The target is a 4-vinyl reductase (4VR) domain-containing protein from a Betaproteobacteria bacterium.

Target sequence: MLVYRLMQYTMLDVLSKAHGEEVANEYFRQAGFLAGAEFARNVLDLKADFDTFVANLQTALKNLKIGILRMEAFNGDTGDIVLTVGQDLDCSGLPVTNETVCNYDEGFIAGILEAYTGKKYKVREVDCWANGDRVCRFQGNVVH

Starting nanobody, numbered sequentially along the chain: EVQLVESGGGLVQAGGSLRLSCVASGITSSLKHMAWYRQPPGNERDWVATITDDSTYYADSVKGRFTVSRDNAKNTLYLQMNSLEPEDTATYYCWDKKRKIWGQGTLVTVSS

Here is the predicted structure of the unmutated complex.
């Protein structure tokens, strides 16, 4: 785990200095997307109904110690989704560069959702301040 | 040093409108990821709205009634609050995600 954190931080630092913070953030989001899509294809049942898929995703993330996922909302008409991730080692309570690491999680969720739904998602962290337990809330909107 | 100062709060009757402002001072780059939170009396601070570089997001309780916007020329974040309800009574805070700073808050009281 320590080596993984060092790689994330040093890569972010190099990319930010070479290309600027905005580009570095986008590269981390794209890397997250690739990881999320591969994760979904290899670990999850993409043919399951939505509720089963969400339950399997929750279990997989918990078992891998990535975080505790909760589905807060799903709009069946638009496909839009709100979810939270608790005990997320990438976002909450971590070093000054947490914003770019949260961009990785934005991409990761988008990759999983696209793999499952076949639709492109724009995923953004909208709230990462929860009294008591730190929980990051992500809004996922279908891109048209 | 960067500071956020909210203004525009006050007493308003239910159904009324207010526009809150959050002026950022001491910044050298544009406002990008900003949010509004509110703390009702005796309760925890709740998320209200978020603006990113290209999109806005709202809590369900305010969706359709509140609009967050940004004027980077003035380093100011706004919250337009319409159709106010007594349940909207709270101290409203702006939050800068990049810099991890809160404003001092501005009190909104909605009377019935």
């Amino acid at each position: 785990m320590l080596v993984y954190r060092l790689m994330q931080y040093t890569m972010l630092d190099v990319l930010s200095k070479a290309h600027g913070e905005e580009v570095a953030n986008e590269y981390f989001r794209q890397a997250g997307f690739l990881a999320g899509a591969e994760f979904a294809r290899n670990v999850l049942d993409l043919k399951a109904d939505f509720d089963t898929f969400v339950a399997n995703l929750q279990t997989a993330l918990k078992n891998l110690k990535i975080g505790i996922l909760r589905m807060e909302a799903f709009n069946g008409d638009t496909g839009d989704i709100v979810l939270t991730v608790g005990q997320d080692l990438d976002c909450s309570g971590l070093p000054v560069t947490n914003e770019t690491v949260c961009n990785y999680d934005e991409g990761f969720i988008a990759g999983i959702l696209e793999a499952y739904t076949g639709k492109k998602y724009k995923v953004r962290e909208v709230d990462c301040w929860a009294n008591g337990d730190r929980v990051c809330r992500f809004q996922g909107n279908v891109v048209h | 040093e960067v500071q956020l100062v909210e203004s525009g709060g006050g007493l308003v009757q239910a159904g009324g409108s207010l526009r809150l402002s959050c002026v950022a001072s001491g910044i050298t780059s544009s406002l990008k990821h900003m949010a509004w939170y509110r703390q009702p009396p005796g309760n925890e601070r709740d998320w209200v709205a978020t603006i990113t570089d290209d999109s806005t997001y709202y809590a369900d309780s305010v969706k359709g009634r509140f609009t967050v916007s940004r004027d980077n020329a003035k380093n100011t974040l706004y919250l337009q609050m319409n159709s106010l309800e007594p349940e909207d009574t709270a101290t409203y805070y702006c939050w800068d995600k990049k810099r991890k700073i809160w404003g001092q808050g501005t009190l909104v009281t909605v009377s019935s």

All structures and binding changes here are computational predictions, not experimental observations.

## Trial 1: Lys32Arg/Tyr57Val

The binder's Lys32 forms a salt bridge with target Glu22, while its Tyr57 lies against target Arg124, Val126 and Gln139. What does Lys32Arg/Tyr57Val do? Predicted affinity falls sharply, and no reliable bound structure emerges. Arginine keeps the charge, so the lost aromatic ring is the likelier cause, though the two substitutions are not separated.

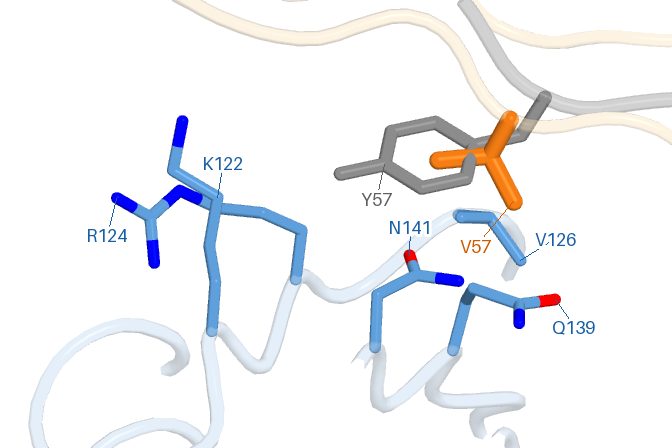
Tyr57Val near target Arg124, Val126 and Gln139, with the old side chain gray, the new one orange and target residues blue. These views use one predicted model apiece and draw its polar contacts as dashes; the text goes by what most predictions agree on, which may be fewer bonds.

## Trial 2: Trp95Leu/Lys98Arg

In the binder's CDR3, Trp95 has no consistent target contact and Lys98 pairs with target Glu21. How does Trp95Leu/Lys98Arg fare? Predicted affinity rises, making this the current lead. Arg98 rests against target Glu99, Leu95 finds no steady partner, and the binder's His33 switches its hydrogen bond from target Glu99 to Glu22. With other contacts also lost, the gain has no clear explanation.

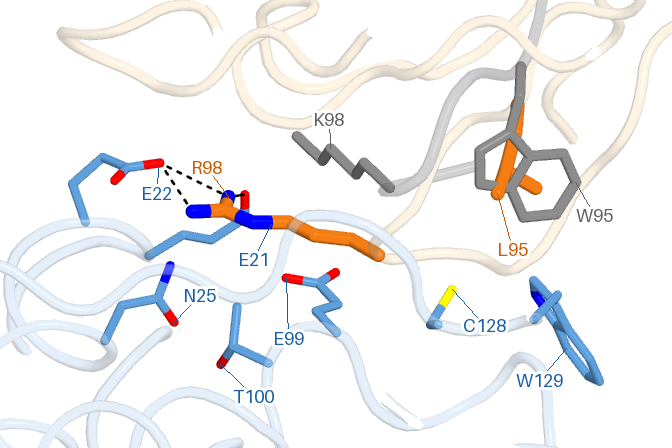
Trp95Leu/Lys98Arg with target Glu21, Glu99 and Trp129.

## Trial 3: Lys97Arg

The binder's Lys97 makes a salt bridge with target Glu125. Does Lys97Arg matter, given that the charge is the same? Predicted affinity rises, and the substitution joins the current lead. Arg97 keeps the bridge and adds a hydrogen bond to the backbone of Glu125, probably because its broad guanidinium group offers more donors than lysine's amine.

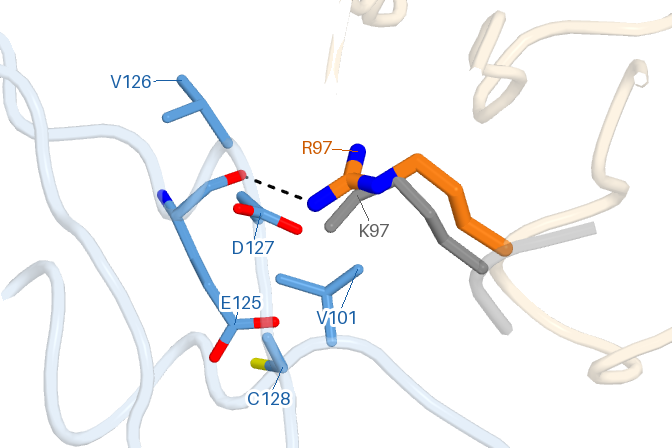
Lys97Arg beside target Glu125, Val126 and Asp127.

## Trial 4: Asp54Glu/Tyr57Phe

In CDR2, Asp54 pairs with target Lys122, and Tyr57 covers target Arg124, Val126 and Gln139. What comes of Asp54Glu/Tyr57Phe? There is a large fall in predicted affinity. Phe57 touches the same residues, but Glu54 loses the salt bridge. Either the longer acid or the missing tyrosine hydroxyl could be responsible.

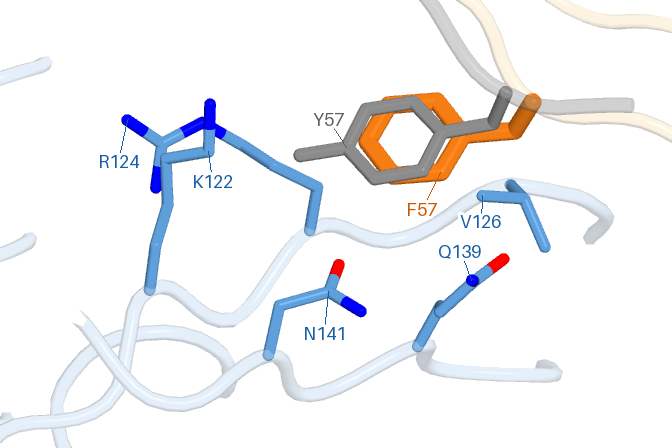
Tyr57Phe with target Arg124, Val126 and Gln139.

## Trial 5: Thr50Tyr/Arg98Asn

The binder's Thr50 touches target Val126 and hydrogen-bonds to its backbone, and in the current lead Arg98 pairs with target Glu21. What happens with Thr50Tyr/Arg98Asn? Predicted affinity falls steeply. The binder shifts, Tyr50 touches Val126 without the hydrogen bond, and the new asparagine only grazes target Glu21 and Asn25. Both lost polar interactions may contribute.

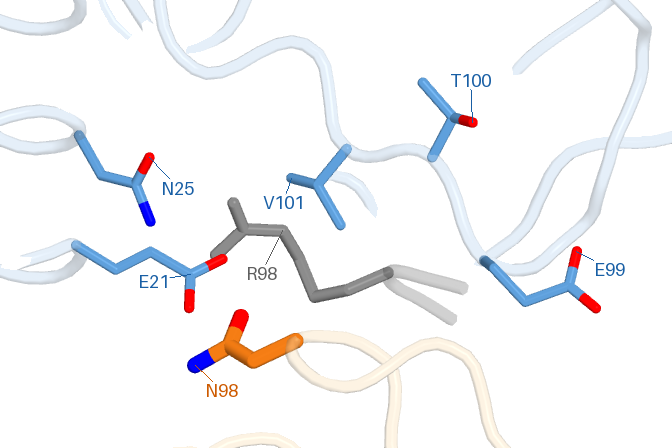
Arg98Asn near target Glu21, Asn25 and Glu99.

## Trial 6: Lys32Asn/Ser55Thr

The binder's Lys32 now leans on target Glu22, and its Ser55 hydrogen-bonds to target Lys122. Where does Lys32Asn/Ser55Thr take the design? Its predicted affinity falls. Asn32 hydrogen-bonds to Glu22, but Thr55 scarcely reaches Lys122. The cost may come from that lost bond or from removing a positive charge beside an acid.

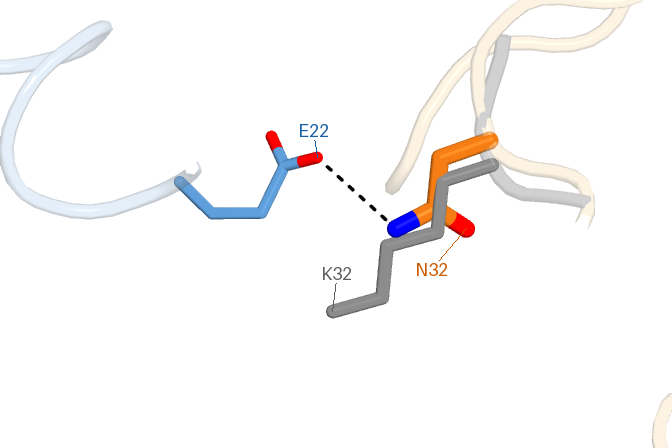
Lys32Asn beside target Glu22.

## Trial 7: Thr52Ile/Lys100Pro

Thr52 in CDR2 has no regular partner, while Lys100 in CDR3 touches target Asn98 and sits near the similarly charged target Arg134. What does Thr52Ile/Lys100Pro change? Predicted affinity rises, and both substitutions enter the current lead.

The binder repositions, with Ile52 against target Arg124 and Pro100 against target Val96. Its framework Arg45 gains a backbone-to-backbone hydrogen bond with target Asn131, although its Asp54 loses the bridge to target Lys122. Added nonpolar contact and relief from charge repulsion are both plausible reasons.

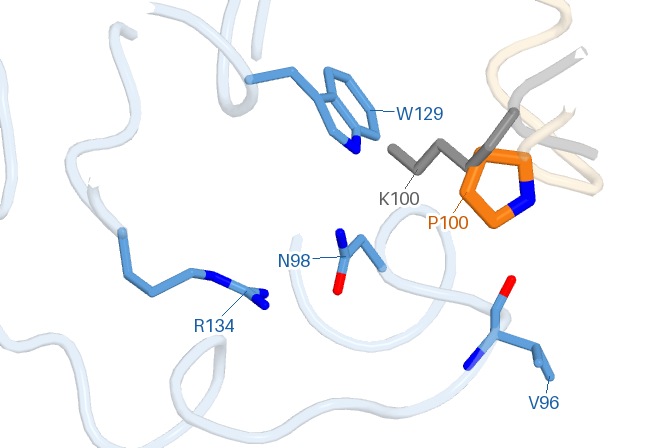
Lys100Pro among target Val96, Asn98 and Arg134.

## Trial 8: Ser30Asp/Tyr57Val

Ser30 in CDR1 makes no lasting contact, whereas the binder's Tyr57 still spans target Arg124, Val126 and Gln139. How does Ser30Asp/Tyr57Val compare? Predicted affinity falls. Asp30 finds no partner, Val57 loses Arg124, and the binder's Ser55 no longer bonds to target Lys122. Valine seems too short to cover this surface.

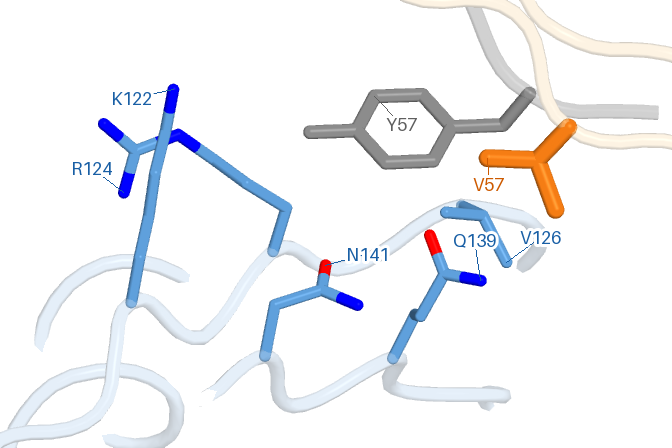
Tyr57Val with target Lys122, Arg124, Val126 and Gln139.

## Trial 9: Arg98Ser/Pro100Ile

The binder's Arg98 pairs with target Glu21, and its Pro100 meets target Val96. What follows from Arg98Ser/Pro100Ile? The pair brings a fall in predicted affinity. Ser98 merely brushes target Glu99, and Ile100 holds no steady contact. Losing either the salt bridge or proline's packing and rigidity could explain it.

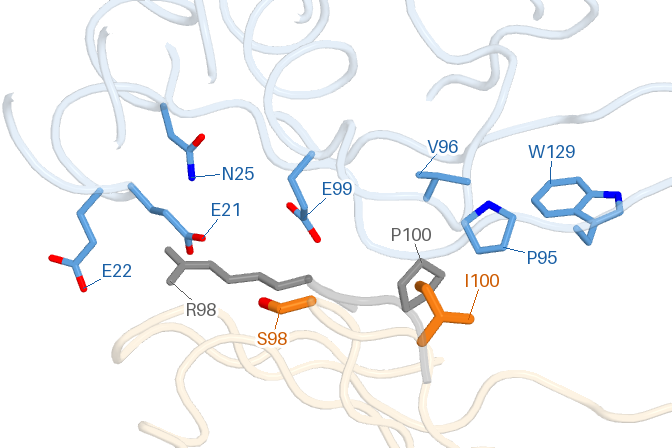
Arg98Ser/Pro100Ile near target Glu21, Val96 and Glu99.

## Trial 10: Thr50Tyr

The binder's Thr50 sits against target Val126 and bonds to its backbone. What does Thr50Tyr do alone? Predicted affinity falls sharply, and the binder can no longer be placed with confidence. A bulky ring probably fits poorly where a short side chain holds its hydroxyl close to the target strand.

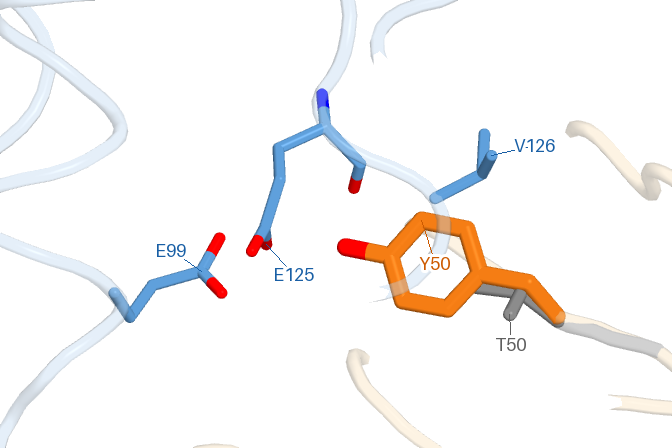
Thr50Tyr laid onto the current lead's pose, with target Glu99, Glu125 and Val126.

## Trial 11: Asp53Arg

Asp53 in CDR2 lies near another negative charge, target Glu22. What if Asp53Arg reverses its charge? Predicted affinity falls a long way. Arg53 does form a salt bridge with Glu22, but the framework loses its contacts with target Asn131, and the binder's Arg97 comes off target Trp129. The local gain appears to cost the binder its fit elsewhere.

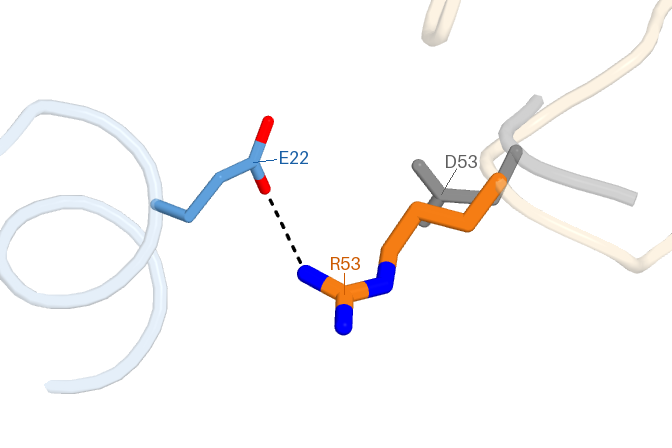
Asp53Arg beside target Glu22.

## Trial 12: Ile52Ala/Tyr57Leu

The binder's Ile52 and Tyr57 both touch target Arg124, and Tyr57 also meets target Val126 and Gln139. How does Ile52Ala/Tyr57Leu perform? The fall in predicted affinity is large. Ala52 still reaches Arg124, but Leu57 does not, and the framework contacts with target Asn131 disappear. The smaller side chains likely support the binder less well, despite a new salt bridge from its Asp53 to target Arg29.

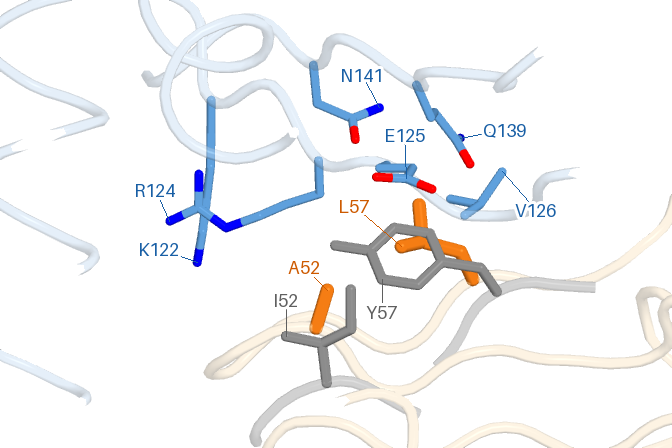
Ile52Ala/Tyr57Leu with target Arg124, Val126 and Gln139.

## Trial 13: Tyr57Thr

What happens when Tyr57Thr alone replaces the binder's ring over target Arg124, Val126 and Gln139? Predicted affinity falls steeply. Thr57 retains only Val126, and the binder's Ser55 loses its hydrogen bond to target Lys122. This suggests that tyrosine both covers the strands and helps position the neighboring part of CDR2.

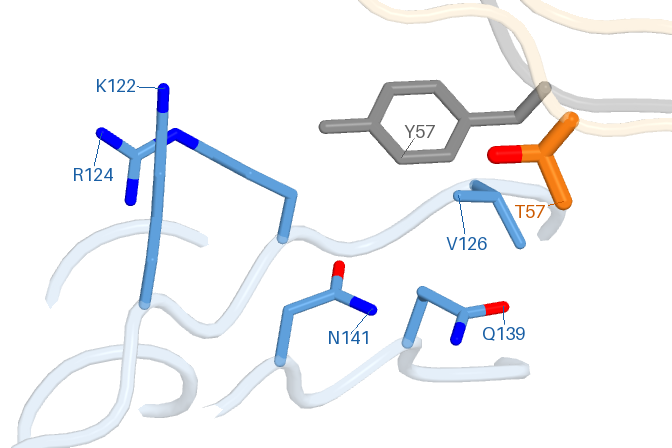
Tyr57Thr near target Lys122, Arg124, Val126 and Gln139.

## Trial 14: Ser55Thr/Tyr57Leu

The binder's Ser55 bonds to target Lys122, next to the Arg124, Val126 and Gln139 patch under its Tyr57. What is the effect of Ser55Thr/Tyr57Leu? Predicted affinity falls markedly. Thr55 has no stable contact and Leu57 keeps only Val126, so hydrophobicity alone seems a poor replacement for the ring, though the lost hydrogen bond may share the blame.

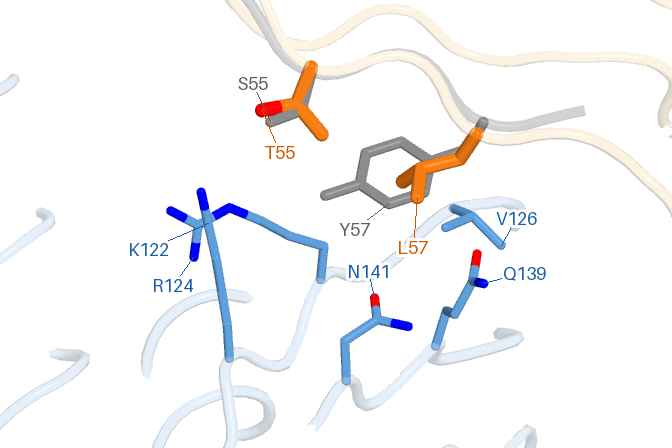
Ser55Thr/Tyr57Leu with target Lys122, Arg124, Val126 and Gln139.

## Trial 15: Thr50Val/Ile52Thr

The binder's Thr50 bonds to the backbone of target Val126, and its Ile52 rests on target Arg124. How does Thr50Val/Ile52Thr turn out? Predicted affinity falls. Both new residues touch the same partners, but the hydrogen bond is gone, the binder shifts and framework packing is lost. Valine resembles threonine in shape, which points to the missing hydroxyl, although Ile52Thr may also contribute.

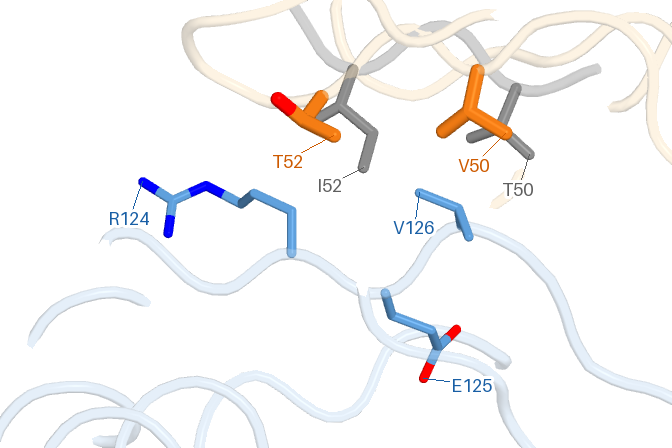
Thr50Val/Ile52Thr along target Arg124, Glu125 and Val126.

## Trial 16: Thr50Trp/Arg97Tyr

The binder's Arg97 now bridges target Glu99 and Glu125 and lies against target Trp129, while its Thr50 bonds to target Val126. What does Thr50Trp/Arg97Tyr bring? Predicted affinity falls heavily, leaving no dependable bound structure. Crowding at position 50 and the lost charge at 97 are both plausible causes.

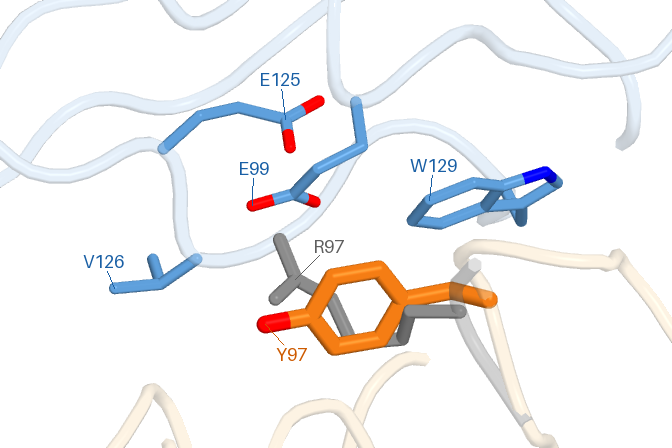
Arg97Tyr laid onto the current lead's pose, with target Glu99, Glu125 and Trp129.

## What the predictions favor

The best design is the lead from trial 7, carrying Thr52Ile/Trp95Leu/Lys97Arg/Lys98Arg/Lys100Pro. Its predicted affinity is far above that of the starting nanobody, and its interface is confidently modelled.

Final sequence: EVQLVESGGGLVQAGGSLRLSCVASGITSSLKHMAWYRQPPGNERDWVATIIDDSTYYADSVKGRFTVSRDNAKNTLYLQMNSLEPEDTATYYCLDRRRPIWGQGTLVTVSS

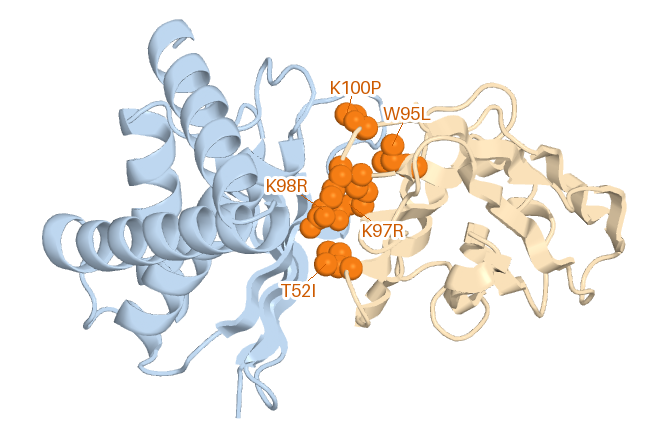
The final complex, with the target pale blue, the binder pale orange and the substituted side chains as orange spheres.

The predictions favor a binder that fits closely along the target from Lys122 to Asn131. Framework Tyr37, Trp47 and Trp102 supply aromatic packing around target Val126, Asp127 and Trp129. CDR2 does best with a small hydroxyl-bearing residue at 50 to bond to the Val126 backbone, serine at 55 for target Lys122, and tyrosine at 57 across target Arg124, Val126 and Gln139.

In CDR3, arginines at 97 and 98 suit the target's acidic Glu99, Glu125 and Glu21. The binder's Ile52, Leu95 and Pro100 add nonpolar contact with target Arg124, Trp129 and Val96, respectively. Of the retained substitutions, only Lys97Arg shows its predicted benefit in isolation.

The predictions disfavor bulky rings at binder position 50, smaller side chains at 57 and arginine at 53, where a new salt bridge comes with losses elsewhere in the interface.